Student: What are we starting from?

Tutor: A nanobody and its target, a DUF2799 domain-containing protein from Vibrio, possibly just one domain of it.

Target: MSWQQFGEQWALKGYVVEPETKLRSKIPDVTTSQYKAYLKGYQEGKSEYCKQDPFVLGRNGKIYYGICNEIDRMYLDEYWRGKNARAKR

Starting nanobody: QVQLQESGGGLVQPGGSLRLSCAASGSPVSDYDMGWYRQPPGKQREWVATIFRPDLILYADSVKGRFAISRDNAKNTVYLQMNDLKPEDTAVYYCNAYSDSENSWGQGTQVTVSS

Predicted complex (target, then binder):
């Protein structure tokens, strides 16, 4: 899989972006070009991840790491509304 | 802290296969990004493959299609299946467990590919 595909999959799992320095501590050979490809894929995956309904995400008991907060200011509130609804079931 | 112990290295002919094991203790492997690295004779240690949490896998280009990394959480063990081995795969292979608070290494296992 390419670095762009890897970044996309990372965001689709709901994870916040991996900083370049932290990625280099695991994979010393990663190039700036490869990290930029990771970031491009990450932004694409983040855009797609954030289309899902945060209420449903919370109601299904999924962990939300905050990846969509800057895109949709109400996302976190809706997530917690779903989590609260789950607790009442 | 996690402790890591590699096994499964040895001498093999070109085209052969080996399976390396990395047995972990002290912490679950699922709490880490788990990786394989190798150090060829006279060269710097190089990255081979990683399972990023929870299950994203990435390979170095030199081993893609020939090596397969896997994890068995029940046995707390990570594997590296190495197929179609070549003389340039000769190295000491190291297992690594990485998290925000920990970067742990095994002692390594020697793999020698020679006719």
């Amino acid at each position: 899989m390419s670095w762009q595909q890897f970044g996309e999959q990372w965001a689709l799992k709901g994870y916040v972006v991996e900083p370049e320095t932290k990625l280099r501590s695991k994979i010393p050979d990663v190039t700036t070009s490869q990290y930029k490809a990771y970031l491009k894929g990450y932004q694409e995956g983040k855009s797609e991840y954030c289309k899902q309904d945060p209420f449903v995400l919370g109601r299904n008991g999924k962990i939300y790491y905050g990846i969509c907060n800057e895109i949709d200011r109400m996302y976190l509130d809706e997530y917690w509304r779903g989590k609260n609804a789950r607790a009442k079931r | 802290q996690v402790q890591l112990q590699e096994s499964g290295g040895g001498l093999v002919q070109p085209g052969g296969s080996l399976r390396l094991s990395c047995a972990a203790s002290g912490s679950p492997v699922s709490d880490y990004d788990m990786g394989w690295y190798r150090q060829p004779p006279g060269k710097q240690r190089e990255w081979v493959a990683t399972i990023f949490r929870p299950d994203l896998i990435l390979y170095a280009d030199s081993v893609k299609g020939r090596f397969a990394i896997s994890r068995d959480n029940a046995k707390n063990t990570v594997y590296l299946q190495m197929n179609d081995l070549k003389p340039e795969d000769t190295a000491v292979y190291y297992c690594n467990a990485y998290s925000d608070s920990e970067n742990s290494w095994g002692q390594g296992t020697q793999v020698t590919v020679s006719s």

Numbering runs sequentially along each chain, without an antibody scheme. All structures and binding effects here are computed, and none is measured.

Student: How does the nanobody sit?

Tutor: Its CDR2 residues Phe52, Pro54, Leu56 and Leu58 cover a largely hydrophobic surface that includes the target's Trp3, Phe6, Trp10, Tyr15, Leu23 and Ile27. The binder's Asp33, Asp55 and Asp100 form salt bridges with target Lys26, Lys13 and Lys22, respectively. Tyr98 in CDR3 lies against target Ser25 and Lys26, while framework Tyr37 and Trp47 meet the target's Lys26 backbone and Ile27. Each round is compared with the parent sequence, the best design so far.

Student: What does D33R+F52Y+L56E do in round 1?

Tutor: It is expected to reduce affinity sharply, and no reliable pose emerges. Arginine at CDR1 position 33 would face target Lys26 with a like charge, while the CDR2 edits bring a hydroxyl and a carboxylate toward target Phe6 and Trp10. Any of these could hurt.

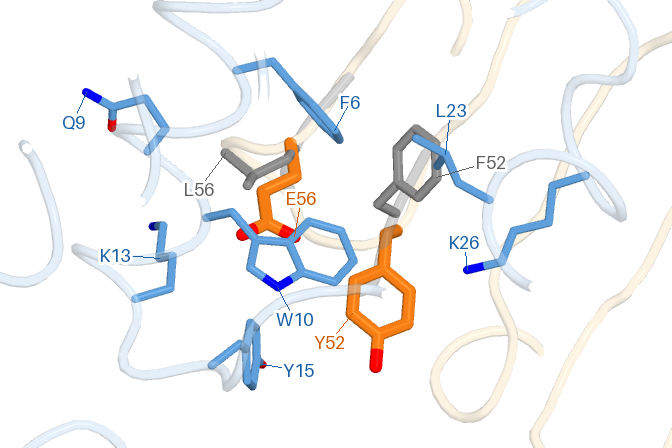
F52Y and L56E near target Phe6, Trp10 and Lys26, with the variant laid onto the earlier pose; old side chains are gray, new ones orange and target residues blue. Each close-up shows one of several predicted models, with close polar atoms joined by dashes; the text goes by what most predictions agree on, which may be fewer bonds.

Student: And R53Y+L58E+D100H in round 2?

Tutor: Expect a large reduction in affinity, with no dependable placement. The binder's Arg53 only grazes target Tyr15 in the parent sequence. The likelier costs are a charge where Leu58 covers target Trp3 and Phe6, and removing the acid paired with target Lys22.

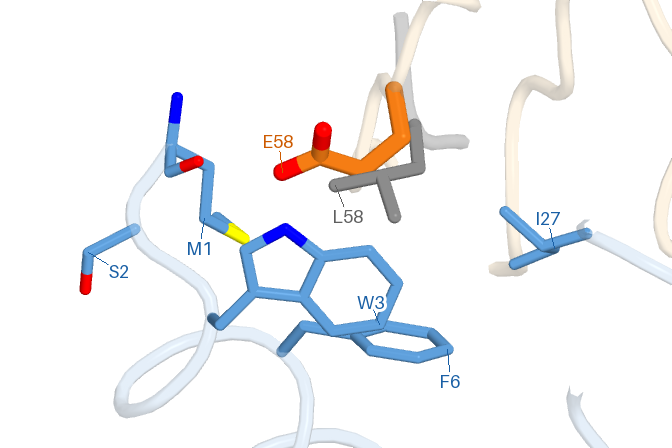
L58E beside target Trp3, Phe6 and Ile27.

Student: Round 3 is D55E+L56T+Y98Q.

Tutor: That is expected to reduce affinity greatly. The pose is uncertain, so I can only infer why. Glu55 keeps the binder's charge, but Thr56 offers target Phe6 and Trp10 less hydrophobic surface, and Gln98 lacks the ring that rests on target Ser25 and Lys26.

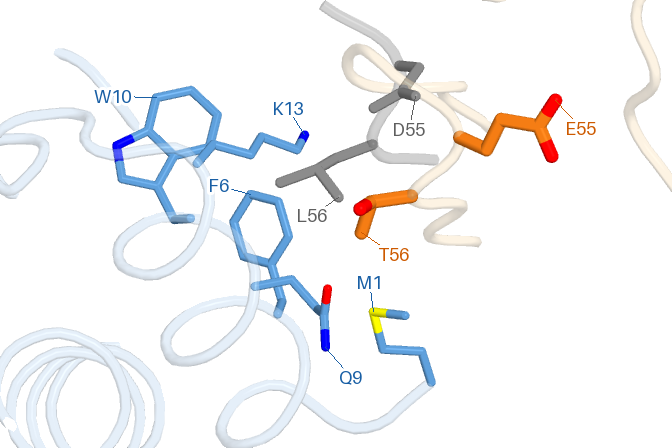
L56T and D55E near target Phe6, Trp10 and Lys13.

Student: What about L56V alone in round 4?

Tutor: It is expected to reduce affinity, and the binder has no convincing pose. Leu56 reaches target Phe6, Gln9, Trp10 and Lys13. Valine is shorter and branches nearer the backbone, so it may not fill that space in this parent sequence.

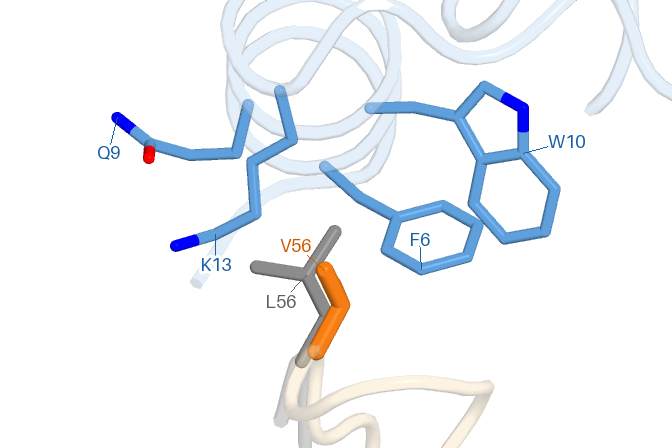
L56V with target Phe6, Gln9, Trp10 and Lys13.

Student: How does F52Y+L58R+Y98K fare in round 5?

Tutor: A steep reduction in affinity is expected, without a trustworthy pose. The binder's Phe52 sits among target Phe6, Trp10, Leu23, Lys26 and Ile27, where a hydroxyl may lack a partner. The other edits add positive charge to a binder facing several lysines.

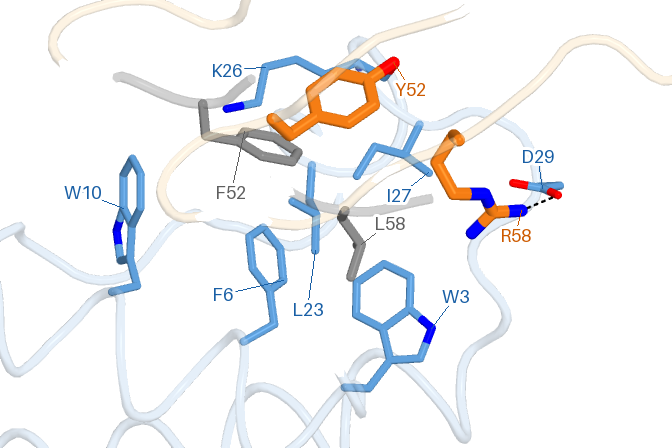
F52Y and L58R near target Trp3, Phe6, Trp10 and Ile27.

Student: Round 6 brings L58V+D100N.

Tutor: The pair is expected to reduce affinity substantially, leaving the placement unresolved. The binder's Val58 has less reach toward target Trp3 and Phe6, and neutral Asn100 cannot form a salt bridge with target Lys22. I can't separate their effects.

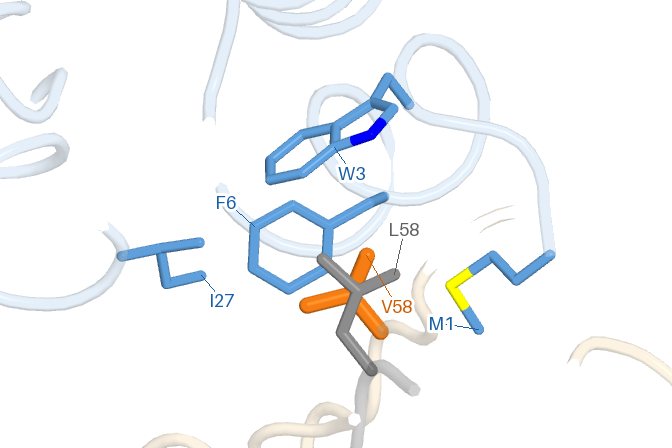
L58V beside target Trp3, Phe6 and Ile27.

Student: What happens with P54I in round 7?

Tutor: This edit is expected to enhance affinity, and it enters the parent sequence. In CDR2, Pro54 touches only target Tyr15. Ile54 also contacts target Trp10 and Lys13, and its backbone hydrogen-bonds to that lysine. A larger hydrophobic side chain and a backbone freed from proline's ring plausibly both help.

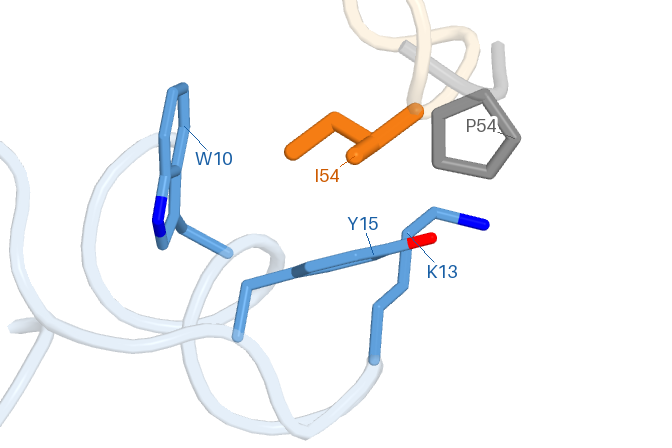
P54I with target Trp10, Lys13 and Tyr15.

Student: And L58A in round 8?

Tutor: Affinity is expected to be reduced. The binder's Ala58 gives up target Trp3 and Phe6 for Ile27. Nearby, binder Trp47 gains target Pro28 and Asp29, and Thr50 replaces Tyr37 in bonding to the target's Lys26 backbone. Those gains apparently don't repay the lost aromatic contacts.

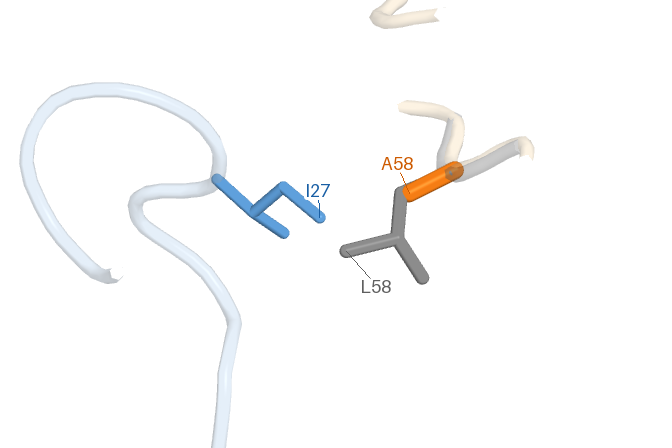
L58A beside target Ile27, with the old binder laid onto the new pose.

Student: Round 9 tries I54P+L56I+Y98D.

Tutor: The set is expected to reduce affinity. Restoring the binder's Pro54 loses target Trp10 and the backbone bond to Lys13, consistent with round 7. Binder Ile56 loses target Gln9, and Asp98 trades tyrosine's packing and hydrogen bond for a salt bridge with target Lys26. That new bridge doesn't rescue the combination.

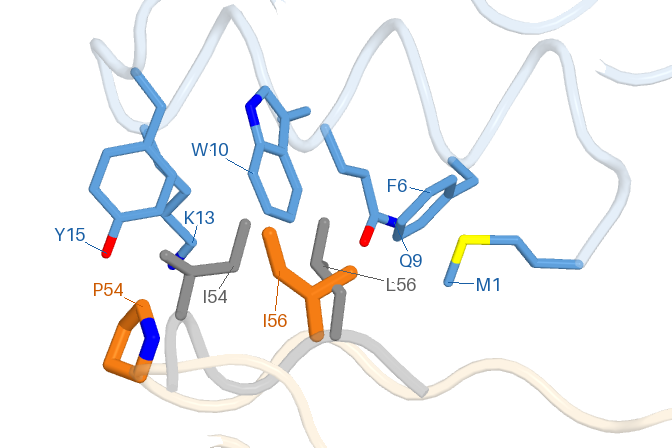
L56I and I54P near target Gln9, Trp10, Lys13 and Tyr15.

Student: What of D33N+I54Q in round 10?

Tutor: Together they are expected to reduce affinity heavily, and no firm pose is found. The binder's Asn33 removes a like charge near target Glu18, but also the charge paired with Lys26. Its Gln54 puts a polar amide where isoleucine meets target Trp10 and Tyr15, probably a poorer match.

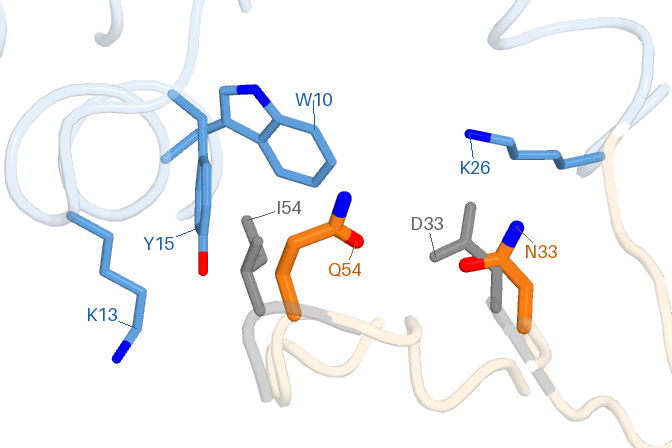
I54Q and D33N near target Trp10, Tyr15 and Lys26.

Student: Round 11 changes CDR2 with F52L+L56K+I57P.

Tutor: Here a large reduction in affinity is expected, with no credible pose. Leu52 removes the binder's central ring, and Lys56 brings positive charge toward target Lys13. The binder's Ile57 only brushes target Met1, but proline there could distort the loop.

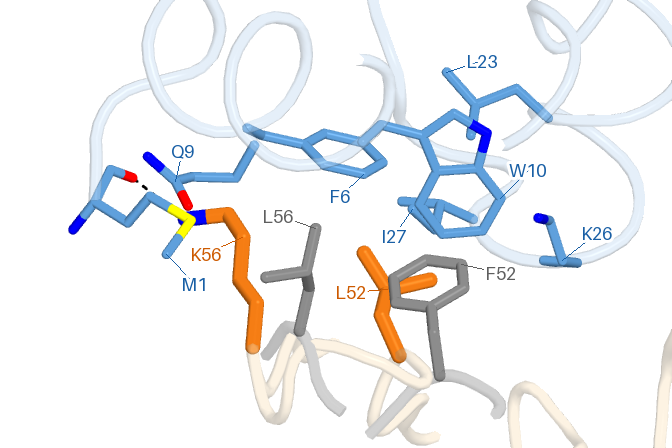
F52L and L56K near target Phe6, Trp10, Leu23 and Lys26.

Student: How about L56V+L58A+N103S in round 12?

Tutor: This combination is expected to enhance affinity, so all three edits carry forward. The binder's Val56 now touches target Met1 and Phe6, leaving Gln9, Trp10 and Lys13, while Ala58 moves to target Ile27. Framework Trp47 gains target Pro28 and a bond to the Lys26 backbone. Binder Tyr37 switches to the target's Ser25 backbone, and Tyr98 loses its bond to that serine.

Student: Yet L56V and L58A each lose alone?

Tutor: Yes, though L56V alone is assessed with Pro54 still present. Shrinking both side chains beside Ile54 may let the binder settle differently. CDR3 position 103 has no lasting target contact before or after, so contacts don't reveal its part, and no single edit earns the credit.

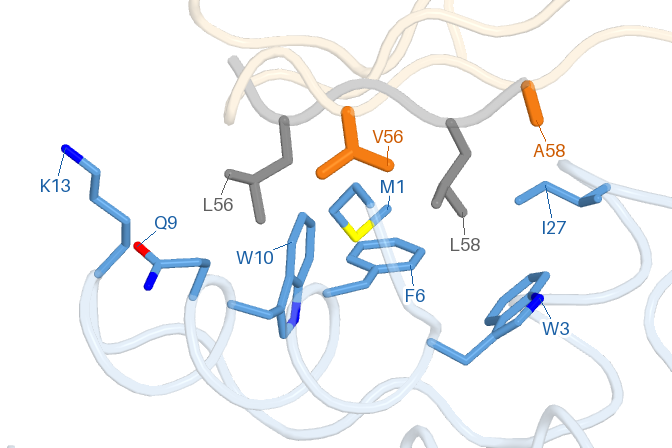
L56V and L58A near target Met1, Trp3, Phe6 and Ile27.

Student: Round 13 is V56W+I57T.

Tutor: An enhancement in affinity is expected, and both edits join the parent sequence. The binder's Trp56 keeps target Met1 and Phe6, adds Trp3 and Ile27, and hydrogen-bonds to the Met1 backbone. Its broad ring may use room left by shortening residue 58. Neither residue at binder position 57 makes a steady contact, so tryptophan is the likelier contributor, though it isn't isolated.

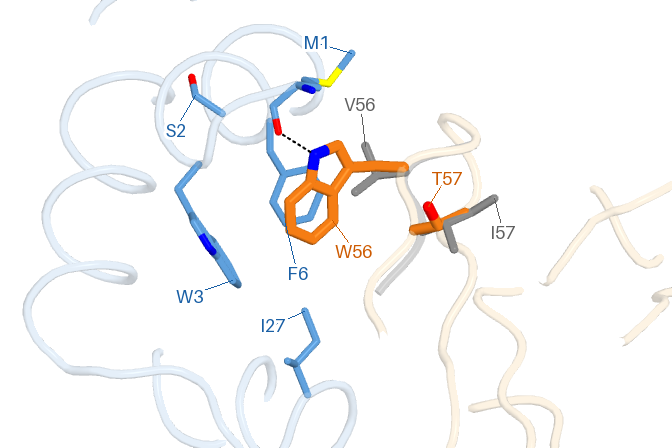
V56W and I57T near target Met1, Trp3, Phe6 and Ile27.

Student: What does I54L+W56D+D100S do in round 14?

Tutor: It is expected to reduce affinity markedly, and the binder adopts a different pose. In the parent sequence, Ile54 spans target Phe6, Gln9, Trp10, Lys13 and Tyr15, whereas Leu54 holds none steadily. Binder Asp56 pairs with target Lys13, and Ser100 swaps the bridge to target Lys22 for a backbone bond with Lys26. These polar contacts seem a poor exchange for so much packing.

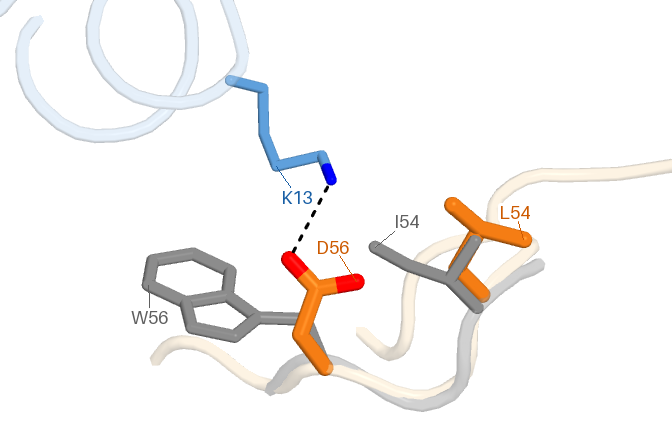
W56D and I54L with target Lys13, the old binder laid onto the new pose.

Student: And D33I+Y98H in round 15?

Tutor: Affinity is expected to be much reduced. The binder's Ile33 touches target Trp10 and Lys26 but cannot form the salt bridge, while His98 still lies against that lysine. Two like-charge pairings disappear, yet the design loses, which suggests the bridge matters. The smaller ring may contribute too.

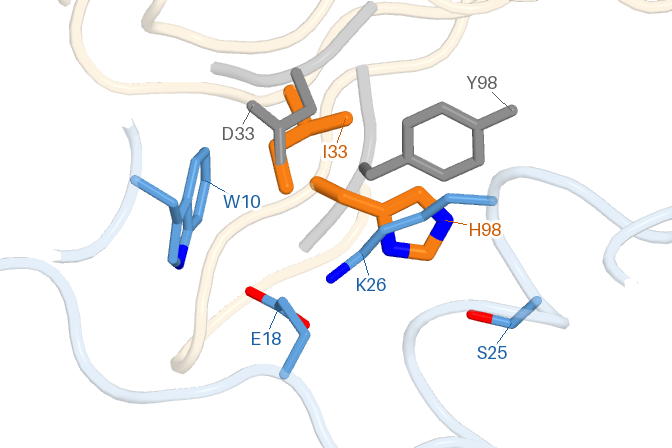
D33I and Y98H near target Trp10, Glu18, Ser25 and Lys26.

Student: Round 16 tries R53L+W56Y+Y98E.

Tutor: The expected result is a large reduction in affinity. The binder's Leu53 keeps target Trp10, adds Tyr15 and removes a positive charge near Lys26. However, its Tyr56 loses target Trp3, Ile27 and the bond to Met1, and Glu98 scarcely reaches target Lys26. The lost packing probably dominates.

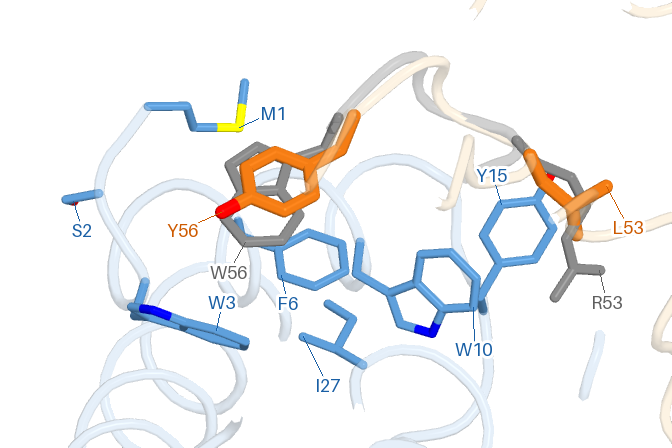
W56Y and R53L near target Met1, Trp3, Phe6, Trp10 and Tyr15.

Student: What about I54P+W56I+Y98D in round 17?

Tutor: These are expected to reduce affinity severely, and the pose becomes uncertain. Each shrinks a binder side chain that lies against the target: Ile54 by Trp10 and Tyr15, Trp56 by Trp3 and Phe6, and Tyr98 by Lys26. Too little contact surface may remain.

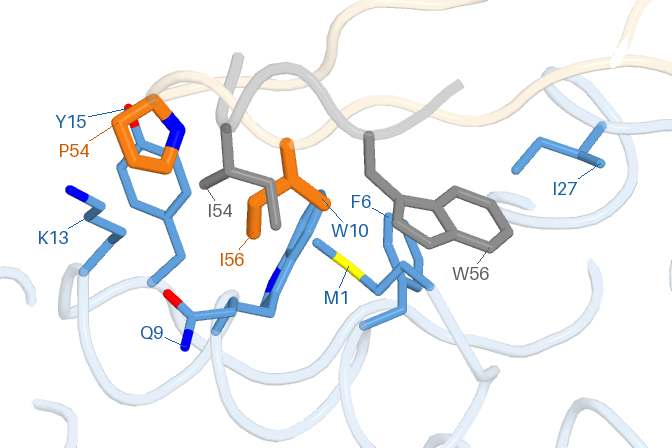
W56I and I54P near target Met1, Phe6, Trp10 and Tyr15.

Student: Round 18 is R53W+A58Y+Y98S.

Tutor: Expect affinity to be reduced considerably, with no settled pose. The binder's Trp53 adds bulk beside target Trp10, Tyr58 could crowd target Ile27 and the binder's own Trp56, and Ser98 removes the ring against target Lys26. Which matters most is unclear.

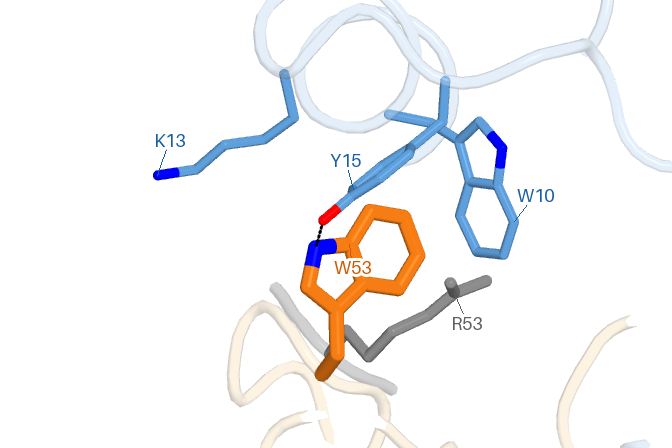
R53W beside target Trp10, Lys13 and Tyr15.

Student: And F52L+Y98W+D100P in round 19?

Tutor: This is expected to reduce affinity. The binder's Leu52 keeps target Phe6, Trp10 and Lys26 but loses Leu23 and Ile27, and Pro100 drops the bridge to target Lys22. Binder Trp47 and Trp56 also lose their bonds to the target backbone. Extra packing from binder Trp98 and Thr50 apparently fails to compensate.

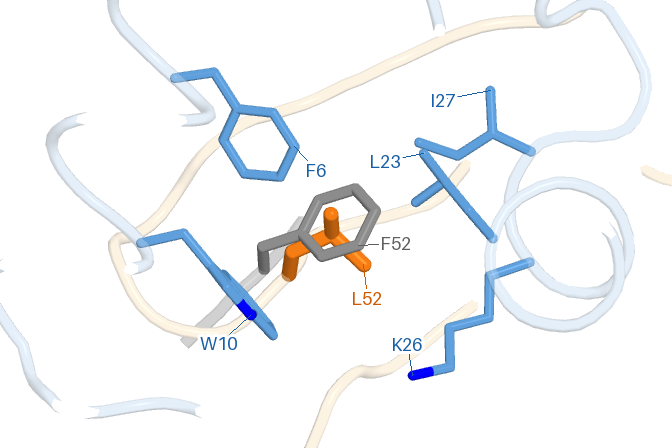
F52L among target Phe6, Trp10, Leu23, Lys26 and Ile27.

Student: Which design is best overall?

Tutor: The one from round 13, carrying P54I+L56W+I57T+L58A+N103S relative to the start. It is expected to enhance affinity greatly over the starting nanobody, and its interface is predicted with confidence.

Best design: QVQLQESGGGLVQPGGSLRLSCAASGSPVSDYDMGWYRQPPGKQREWVATIFRIDWTAYADSVKGRFAISRDNAKNTVYLQMNDLKPEDTAVYYCNAYSDSESSWGQGTQVTVSS

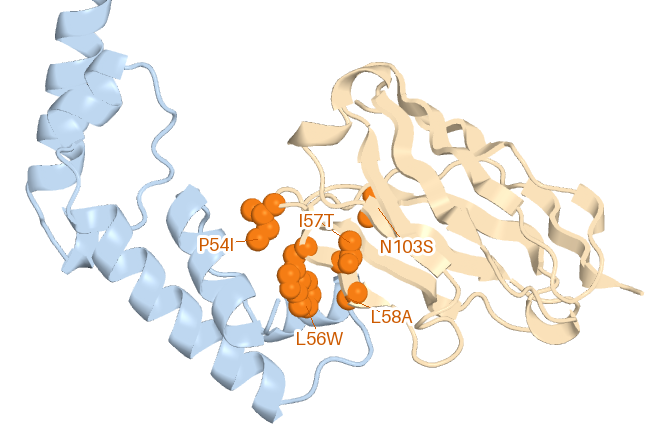
The whole final complex, with the target pale blue, the binder pale orange and side chains that differ from the start shown as orange spheres.

Student: So what does this target want from a binder?

Tutor: The predictions favor a hydrophobic CDR2 shaped to the target's aromatic surface. The binder's Phe52 sits centrally, Ile54 reaches target Trp10 and Tyr15, and Trp56 covers target Met1, Trp3, Phe6 and Ile27. A small Ala58 suits that arrangement, though not as a lone edit. Framework Tyr37 and Trp47, with CDR2 Thr50, hydrogen-bond to the target backbone at Ser25 and Lys26.

Around that core, the predictions favor binder Asp33 and Asp100 opposite target Lys26 and Lys22, and Tyr98 against Lys26. They disfavor proline at binder position 54, charges at 56 or 58, and trading broad packing for a new salt bridge. Most of those lessons come from combined edits, and neighboring positions are best judged together.